# Varying a minibinder against a DUF3168 domain-containing protein

The target is a DUF3168 domain-containing protein from Brevundimonas.

Target sequence: MNSTAAIFARLNGSLSIIDRLDVFEDRAAIFNDRAPDDFQFTGKAALVIAAPSGDIDASTFSETIRDITQDVRLYARDTGSTAAIDALGRDIRDLFHLQASQIEVEDGTCSLATATGPVAAPTTDPSLVGRRVQLRLQLKKD

Starting binder: MSPDEDFRRKSRAILRLKAEVKRRRAAAGAGPGVPDERFFTPEERRRYAQFQRDALEYRREVNQ

Folding the sequences together gives this model.
């Protein structure tokens, strides 16, 4: 079961989300771990799916279950207002929070999903603003 | 065709569908509270739902 792939697929499955992302190499700007060095913002946002920060075996004797904690980070140019990136963060939170039935998982199912945020995320580039949405996913193996 | 080229092709098709849906919304004069999803045909909604699965399969294949 691959939580990063499930998150990637769910984000791409939302027209509203991808409409607010820049395009990189003909795709919505959704990256694993970090954006490519040659990525350039063209007026919208980019998402980074961080590696899981928690992966706990929550199995019973009858079911294999992984309890995953994982962040989606959001970045955009600082325009003097954070309204757009905050709205995007809330919509990403709502895309996952209590939406387990909408989250497709290879070789399994999502049995529970919760999300919190958006909260500030640090950036090394002072021209950017960053937010983070934290996901908790319980994935049950088929 | 490589998995990367295939997903780029599918992504371009979805972005074109998004643009068409946005044009339909504008032509109908829909206010900002009306979601774009109202302007999909049933077939287009099925195509877009398939894209989520396509993204999942792409991700599995590219080892990231």
């Amino acid at each position: 079961m691959n939580s990063t792939a499930a998150i990637f697929a769910r984000l791409n499955g939302s027209l509203s989300i991808i409409d607010r992302l820049d395009v990189f190499e003909d795709r919505a700007a959704i990256f694993n771990d970090r954006a490519p060095d040659d990525f350039q913002f063209t007026g919208k946002a980019a998402l980074v799916i961080a590696a899981p920060s928690g992966d706990i075996d929550a199995s019973t004797f009858s079911e294999t279950i992984r309890d995953i904690t994982q962040d989606v980070r959001l970045y955009a140019r600082d325009t003097g207002s954070t309204a757009a990136i905050d709205a995007l963060g809330r919509d990403i939170r709502d895309l996952f929070h209590l939406q387990a039935s909408q989250i497709e998982v290879e070789d399994g199912t999502c049995s529970l999903a919760t999300a919190t945020g958006p909260v500030a995320a640090p950036t090394t580039d002072p021209s950017l603003v960053g937010r983070r949405v934290q996901l908790r996913l319980q994935l049950k193996k088929d | 065709m490589s998995p990367d080229e295939d997903f780029r092709r599918k992504s371009r098709a979805i972005l074109r569908l998004k643009a068409e849906v946005k044009r339909r919304r504008a032509a109908a004069g829909a206010g900002p509270g009306v979601p774009d999803e109202r302007f999909f045909t049933p077939e287009e909604r099925r195509r877009y739902a398939q894209f989520q699965r396509d993204a999942l399969e792409y991700r599995r294949e590219v080892n990231q």

All structures here, and all verdicts on whether a change strengthens, weakens or preserves binding, are computed rather than measured.

## Candidate 1: R60I

Here's the takeaway for R60I: predicted binding deteriorates sharply. In the starting design, our first incumbent, R60 on binder helix 2 lies against target E106 and forms a salt bridge with it. Isoleucine cannot pair with that charge, and the candidate has no reliable modelled pose. In this sequence, at least, the bridge may be needed, and R60 stays.

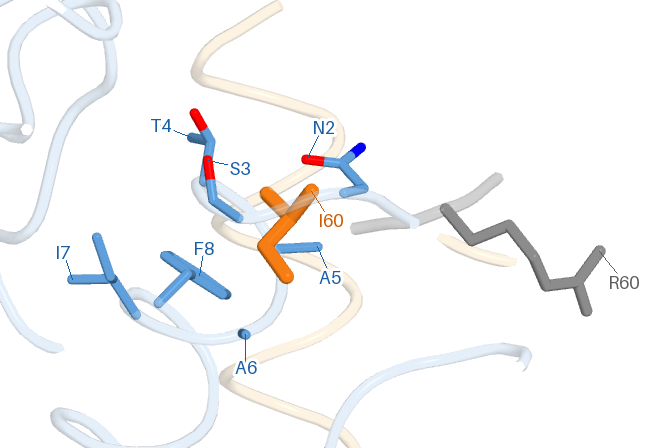
R60I, overlaid on the incumbent's pose near target T4, A5 and A6, with the old side chain gray, the new one orange and target residues blue. Here and below, any dashes link polar atoms that lie close in one sampled model; a bond that most other predictions lack is treated as absent in the text.

## Candidate 2: Y48E

Next comes Y48E, which yields a far looser predicted binder than the incumbent. Y48, on binder helix 2, rests along target G13, S14 and L15 and hydrogen-bonds to the backbone of N12, S14 and L15. The glutamate variant cannot be placed with confidence. A carboxylate cannot donate hydrogen bonds to backbone carbonyls, which may make it a poor partner here. The change is dropped.

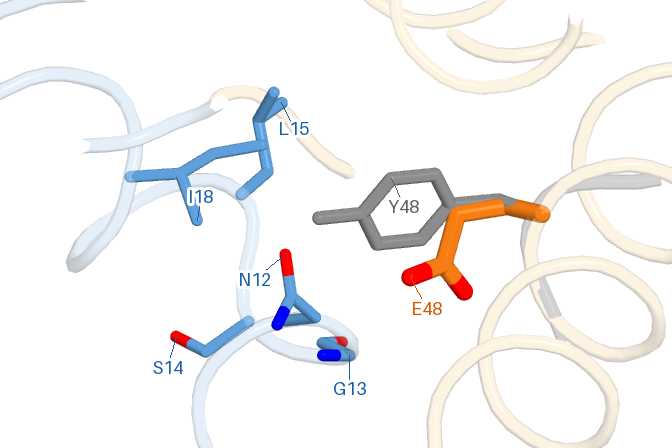
Y48E, overlaid on the incumbent's pose beside target N12, G13, S14 and L15.

## Candidate 3: F51Y

For the F51Y variant, binding is expected to fall steeply. F51, on binder helix 2, leans against target N12. Tyrosine adds only a hydroxyl, yet the complex becomes uncertain. That group may lack room or a hydrogen-bond partner, though the contacts do not settle the matter. The binder keeps F51.

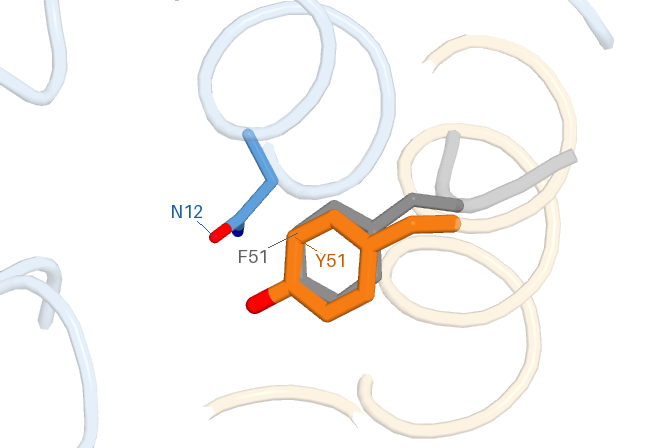
F51Y, superimposed on the incumbent's pose next to target N12.

## Candidate 4: K22E

Versus the incumbent, K22E is predicted to bind much worse. K22, on binder helix 1, forms a salt bridge with target D19. Glutamate would face that acid with another negative charge, a plausible reason why no dependable pose emerges. The lysine is retained.

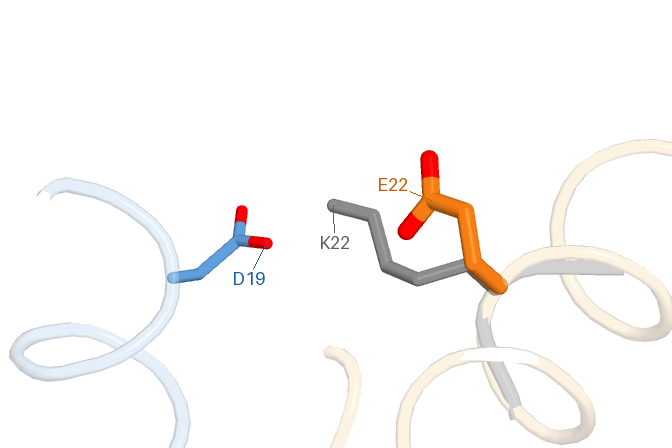
K22E, superimposed on the incumbent's pose next to target D19.

## Candidate 5: F7D

F7D is strongly unfavorable for modelled binding. The ring of F7, on binder helix 1, nestles against target F8 and R27. Aspartate might seem a match for the arginine, but it is short, costly to bury and offers little nonpolar surface. The variant finds no convincing placement and is set aside.

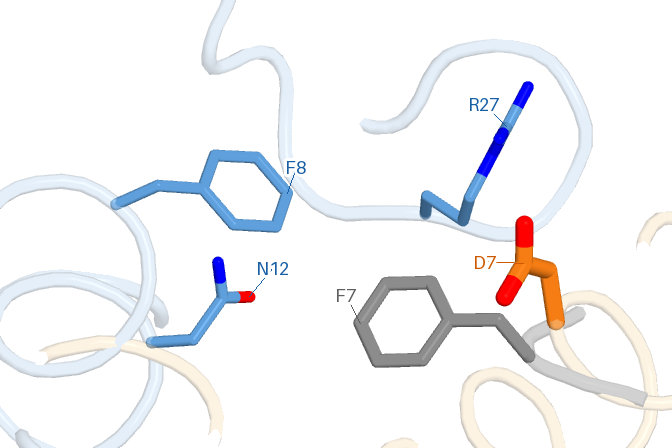
F7D, laid onto the incumbent's pose among target F8, N12 and R27.

## Candidate 6: F7L

The takeaway for F7L is a large drop in predicted binding. Leucine keeps binder position 7 hydrophobic, but this pose is also unreliable. Together, the two substitutions suggest that target F8 and R27 prefer a broad aromatic face, which can lie against both another ring and arginine's flat tip. F7 remains.

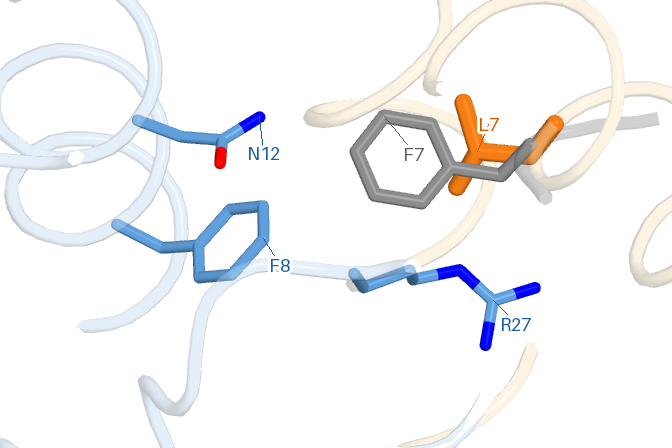
F7L, with target F8, N12 and R27.

## Candidate 7: Q52M

With Q52M under evaluation, the result is a far looser binder in the model. Q52, on binder helix 2, touches target A9, R10 and G13 and hydrogen-bonds to the backbone of target Q102. Methionine has similar reach but no amide, so losing that bond may explain why its pose is uncertain. The incumbent stands.

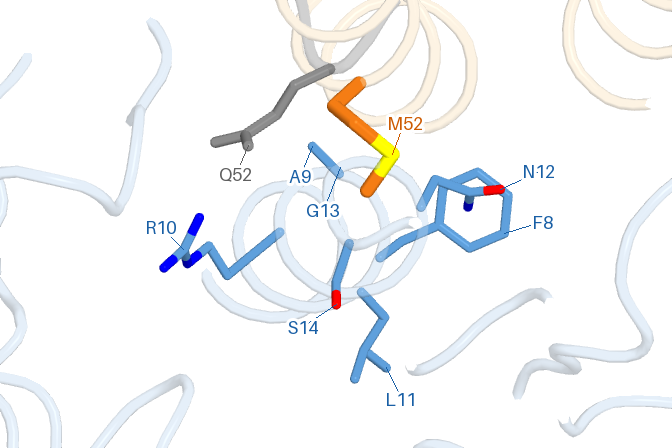
Q52M, overlaid on the incumbent's pose near target A9, R10 and G13.

## Candidate 8: D36Y

For D36Y, computed binding deteriorates greatly. D36 sits in the loop between the binder's helices and only grazes target L15, so lost contacts hardly explain the result. The variant gives no trustworthy complex; perhaps the bulky, rigid tyrosine fits poorly in this loop. It is not carried forward.

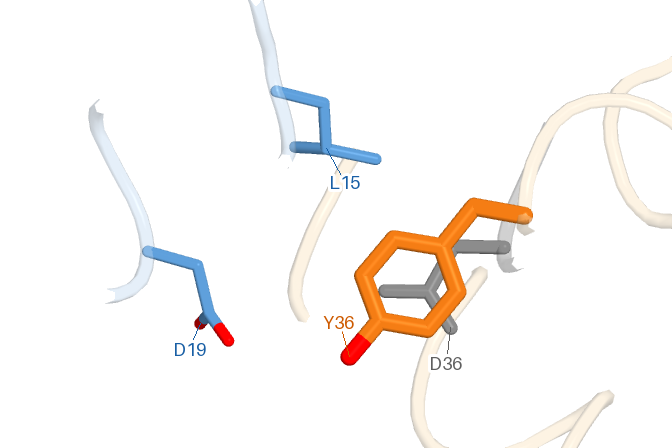
D36Y, laid onto the incumbent's pose near target L15 and D19.

## Candidate 9: R59F

Against the incumbent, R59F is predicted to bind far better. R59, on binder helix 2, contacts target A5 and F8 and hydrogen-bonds to N32. Phenylalanine gives up that bond but lies against all of these residues and target T4, suggesting that the patch suits a ring better than a flexible, charged chain.

New hydrogen bonds also appear: binder N63 to target N32, binder Q52 to target R10, and binder R8 to the backbone of target E25. This candidate becomes the incumbent.

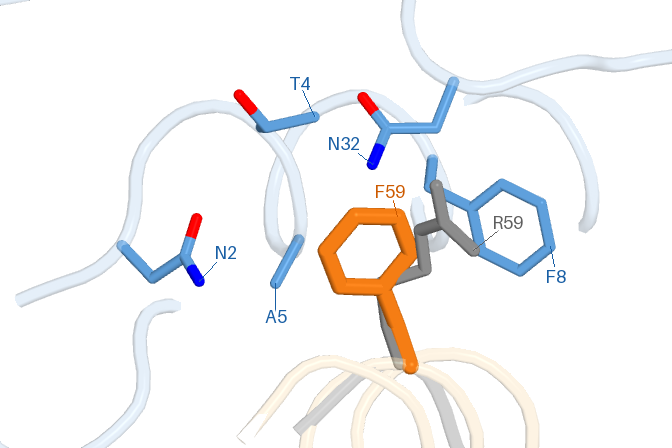
R59F, with target T4, A5, F8 and N32.

## Candidate 10: R12E

R12E is highly unfavorable for predicted binding. R12, on binder helix 1, rests against target D26 in a salt bridge. Reversing the charge probably turns attraction into repulsion, as with K22E, and leaves the binder without a well-defined placement. R12 is kept.

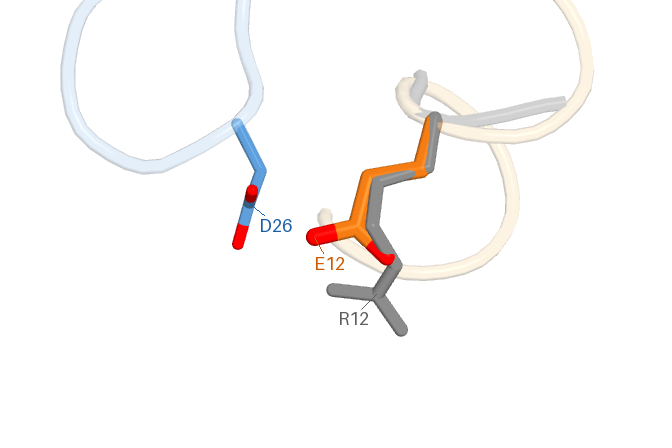
R12E, superimposed on the incumbent's pose beside target D26.

## Candidate 11: I14A

The verdict on I14A is that modelled binding weakens. I14, on binder helix 1, only brushes target L15 and I18, and alanine makes no lasting contact. Elsewhere, binder K22 settles against target D19, while binder R53 loses its salt bridge to target E104. Even a peripheral side chain may thus help seat the binder. I14 stays.

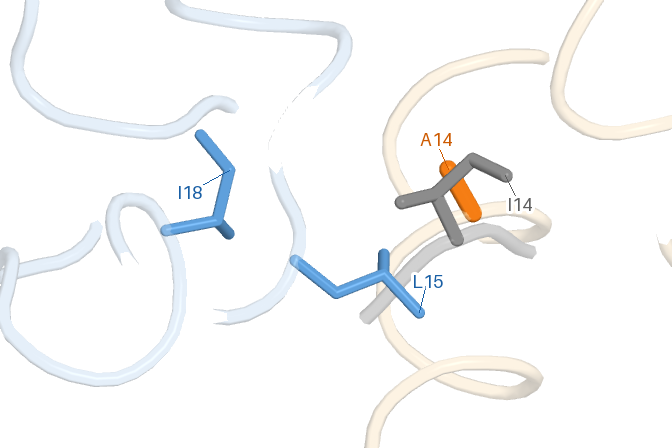
I14A, with target L15 and I18.

## Candidate 12: L56A

The change under test is L56A, and it gives a much looser predicted binder. L56, on binder helix 2, spans target A5, A9 and E104. Those small alanines presumably need a sizeable side chain to reach them, and a lone methyl would leave a gap. The variant's pose is unreliable, and the incumbent holds.

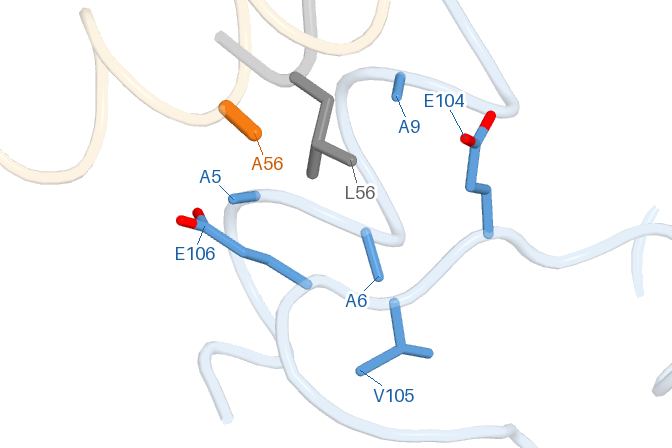
L56A, with target A5, A9 and E104.

## Candidate 13: R60I

For R60I, now made on a binder carrying F59, binding is expected to improve. The salt bridge to target E106 goes, but isoleucine still touches E106 and also reaches target A5. Binder K18 is no longer close to the like-charged target K44, although binder Y48 loses its hydrogen bonds to the backbone of target N12 and S14.

This candidate differs from the first only at position 59. Since F59 also meets target A5, the neighbors plausibly form a continuous nonpolar surface that makes the bridge dispensable. A change's value can depend on its surroundings. I60 joins F59 in the incumbent.

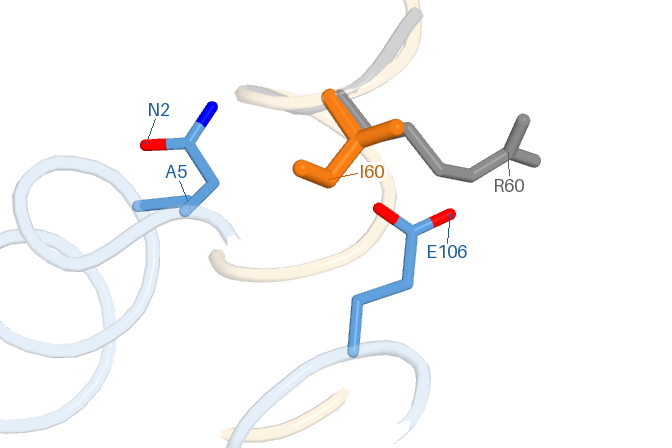
R60I, with target N2, A5 and E106.

## Candidate 14: L56I

Compared with the incumbent, L56I binds worse in the model. Isoleucine meets the same target residues as leucine: A5, A9 and E104. However, binder Q52, a turn away, loses contact with target A9 and R10, including its hydrogen bond to R10. Binder K18 gains contact with target I18 and a salt bridge to D19, but approaches target K44.

Branching close to the backbone may shift how helix 2 sits, so shape seems to matter as well as size. L56 is retained.

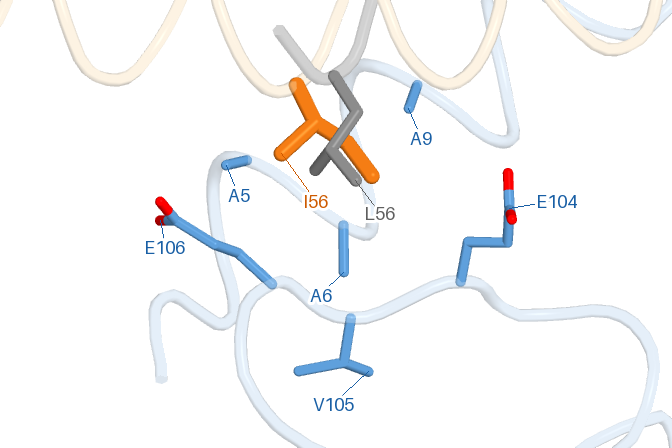
L56I, with target A5, A9 and E104.

## Candidate 15: D36L

D36L is favorable for predicted binding. In the incumbent, loop residue D36 has no persistent target contact. Leucine lies against target L15 and D19, and its backbone hydrogen-bonds to target S16. Binder V21 now meets target L15 too, and binder K18 bridges to target D19, though it nears target K44. Binder Y48 loses a hydrogen bond to the backbone of target G13.

Leucine probably helps cover target L15 while removing a negative charge near D19. Tyrosine also removed that charge, so leucine's shape, or the intervening changes, may be decisive. L36 is carried forward.

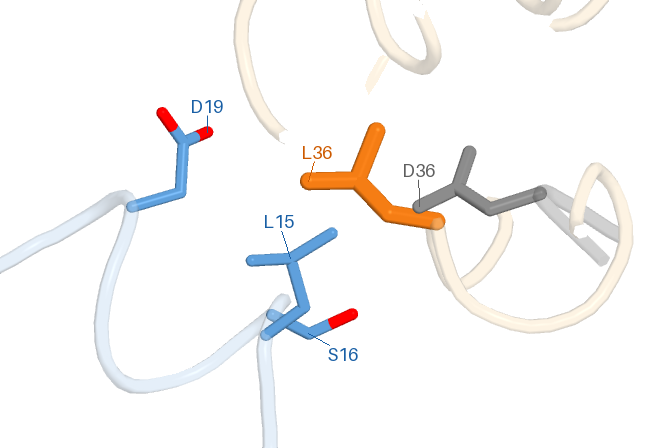
D36L, with target L15, S16 and D19.

## Candidate 16: F59L

Here's the upshot of F59L: computed binding falls sharply. Binder F59 covers target T4, A5, F8 and N32, whereas the leucine variant has no credible pose. With arginine and leucine both trailing phenylalanine, the likely requirement is a broad ring beside target F8, beyond simple hydrophobicity. F59 stays.

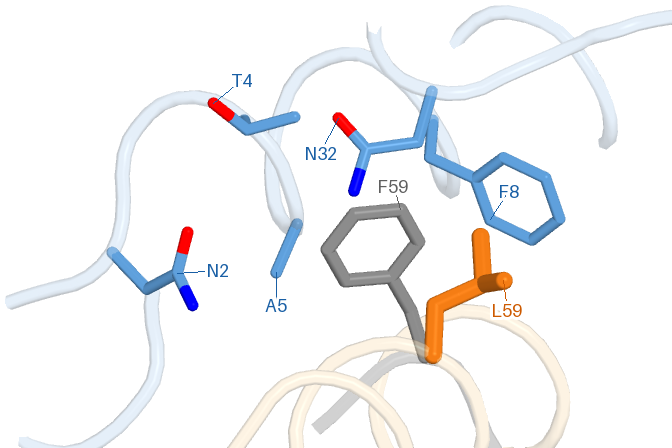
F59L, overlaid on the incumbent's pose near target T4, A5, F8 and N32.

## Candidate 17: R53P

Evaluating R53P gives a far looser predicted binder than the incumbent. Binder R53 lies against target E104 and forms a salt bridge with it. Proline removes the charge and, lacking a backbone amide hydrogen, tends to disrupt helices. Either effect on helix 2 could account for the uncertain pose. The change is discarded.

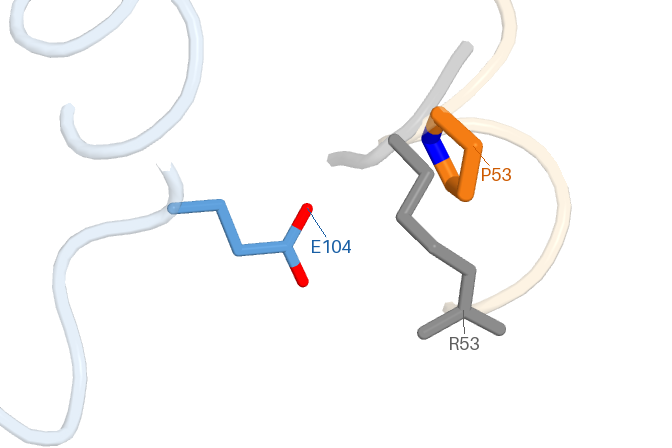
R53P, with target E104.

## Candidate 18: Y48R

For the Y48R variant, binding is expected to stay about the same. Binder Y48 runs along target N12 through L15 and hydrogen-bonds to the N12 backbone. Arginine rests only on target G13, bonding to its backbone, and comes near the like-charged target R10. Binder I14 and L17 take over from V21 and E37 against target L15, and binder K18 reaches target I18.

Unlike glutamate, which was tried on an earlier incumbent, arginine can donate hydrogen bonds, which may explain the tolerance. Without a clear gain, Y48 remains.

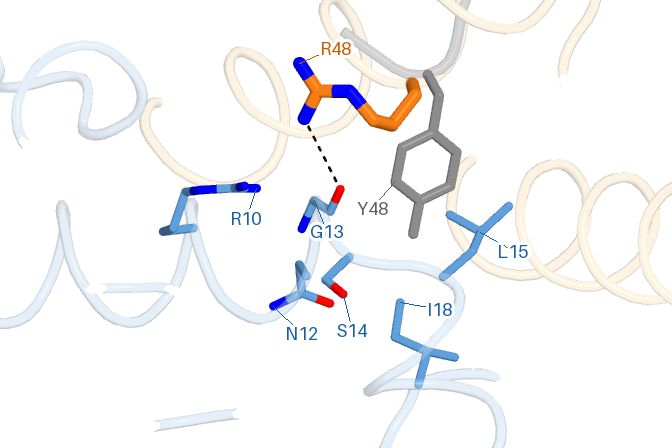
Y48R, with target R10, N12, G13 and L15.

## Candidate 19: D4F

Versus the incumbent, D4F is predicted to bind much worse. D4, early in binder helix 1, forms a salt bridge with target R27, while phenylalanine finds no stable partner. Like-charge encounters ease between binder R8 and target R27 and between binder K22 and target K44, but apparently that cannot repay the lost bridge. D4 is kept.

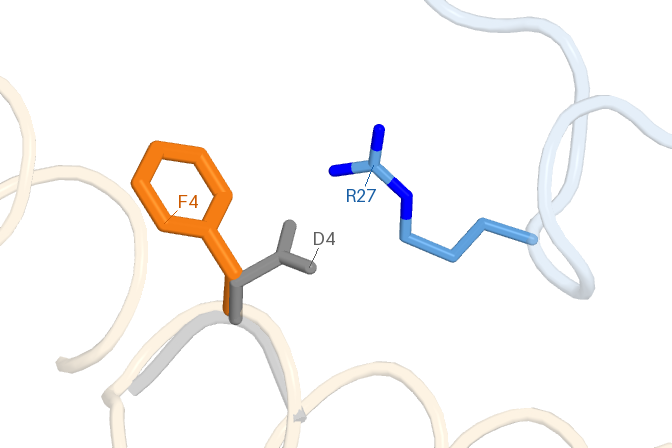
D4F, with target R27.

## The resulting design: D36L, R59F and R60I

The best design overall carries D36L, R59F and R60I. It is predicted to bind far better than the start, with a confidently modelled interface.

Final binder: MSPDEDFRRKSRAILRLKAEVKRRRAAAGAGPGVPLERFFTPEERRRYAQFQRDALEYFIEVNQ

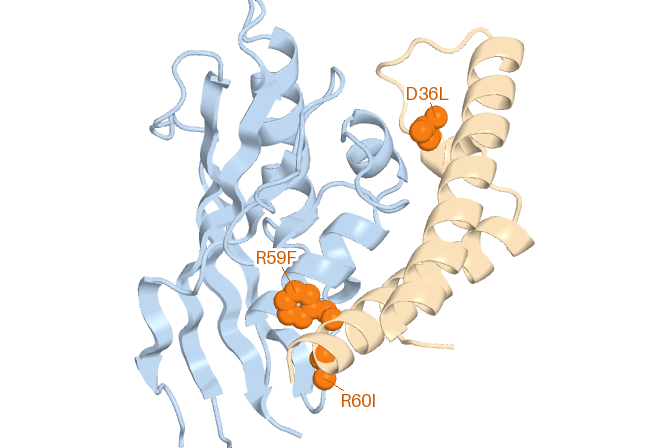
The whole final complex, with the target pale blue, the binder pale orange and the side chains changed by D36L, R59F and R60I as orange spheres.

## What this target wants from a binder

The predictions favor well-shaped nonpolar cover for target A5, F8 and A9: phenylalanine at binder positions 7 and 59, leucine at 56 and, once F59 is present, isoleucine at 60. Around target L15, they favor leucine at binder position 36 and keeping I14. Near target N12 and G13, they prefer binder F51, the amide of Q52 and a hydrogen-bond donor at 48, either tyrosine or arginine.

They also favor complementary charges, pairing binder D4 with target R27, binder R12 with target D26, binder K18 and K22 with target D19, and binder R53 with target E104.

The modelled results argue against reversing or removing the charges tested in those pairs, placing an acid at binder position 7 or 48, shrinking the nonpolar contacts, or putting proline within helix 2. Even conservative changes such as F51Y, L56I and F59L lower predicted binding, so similar chemistry is no guarantee of a similar fit.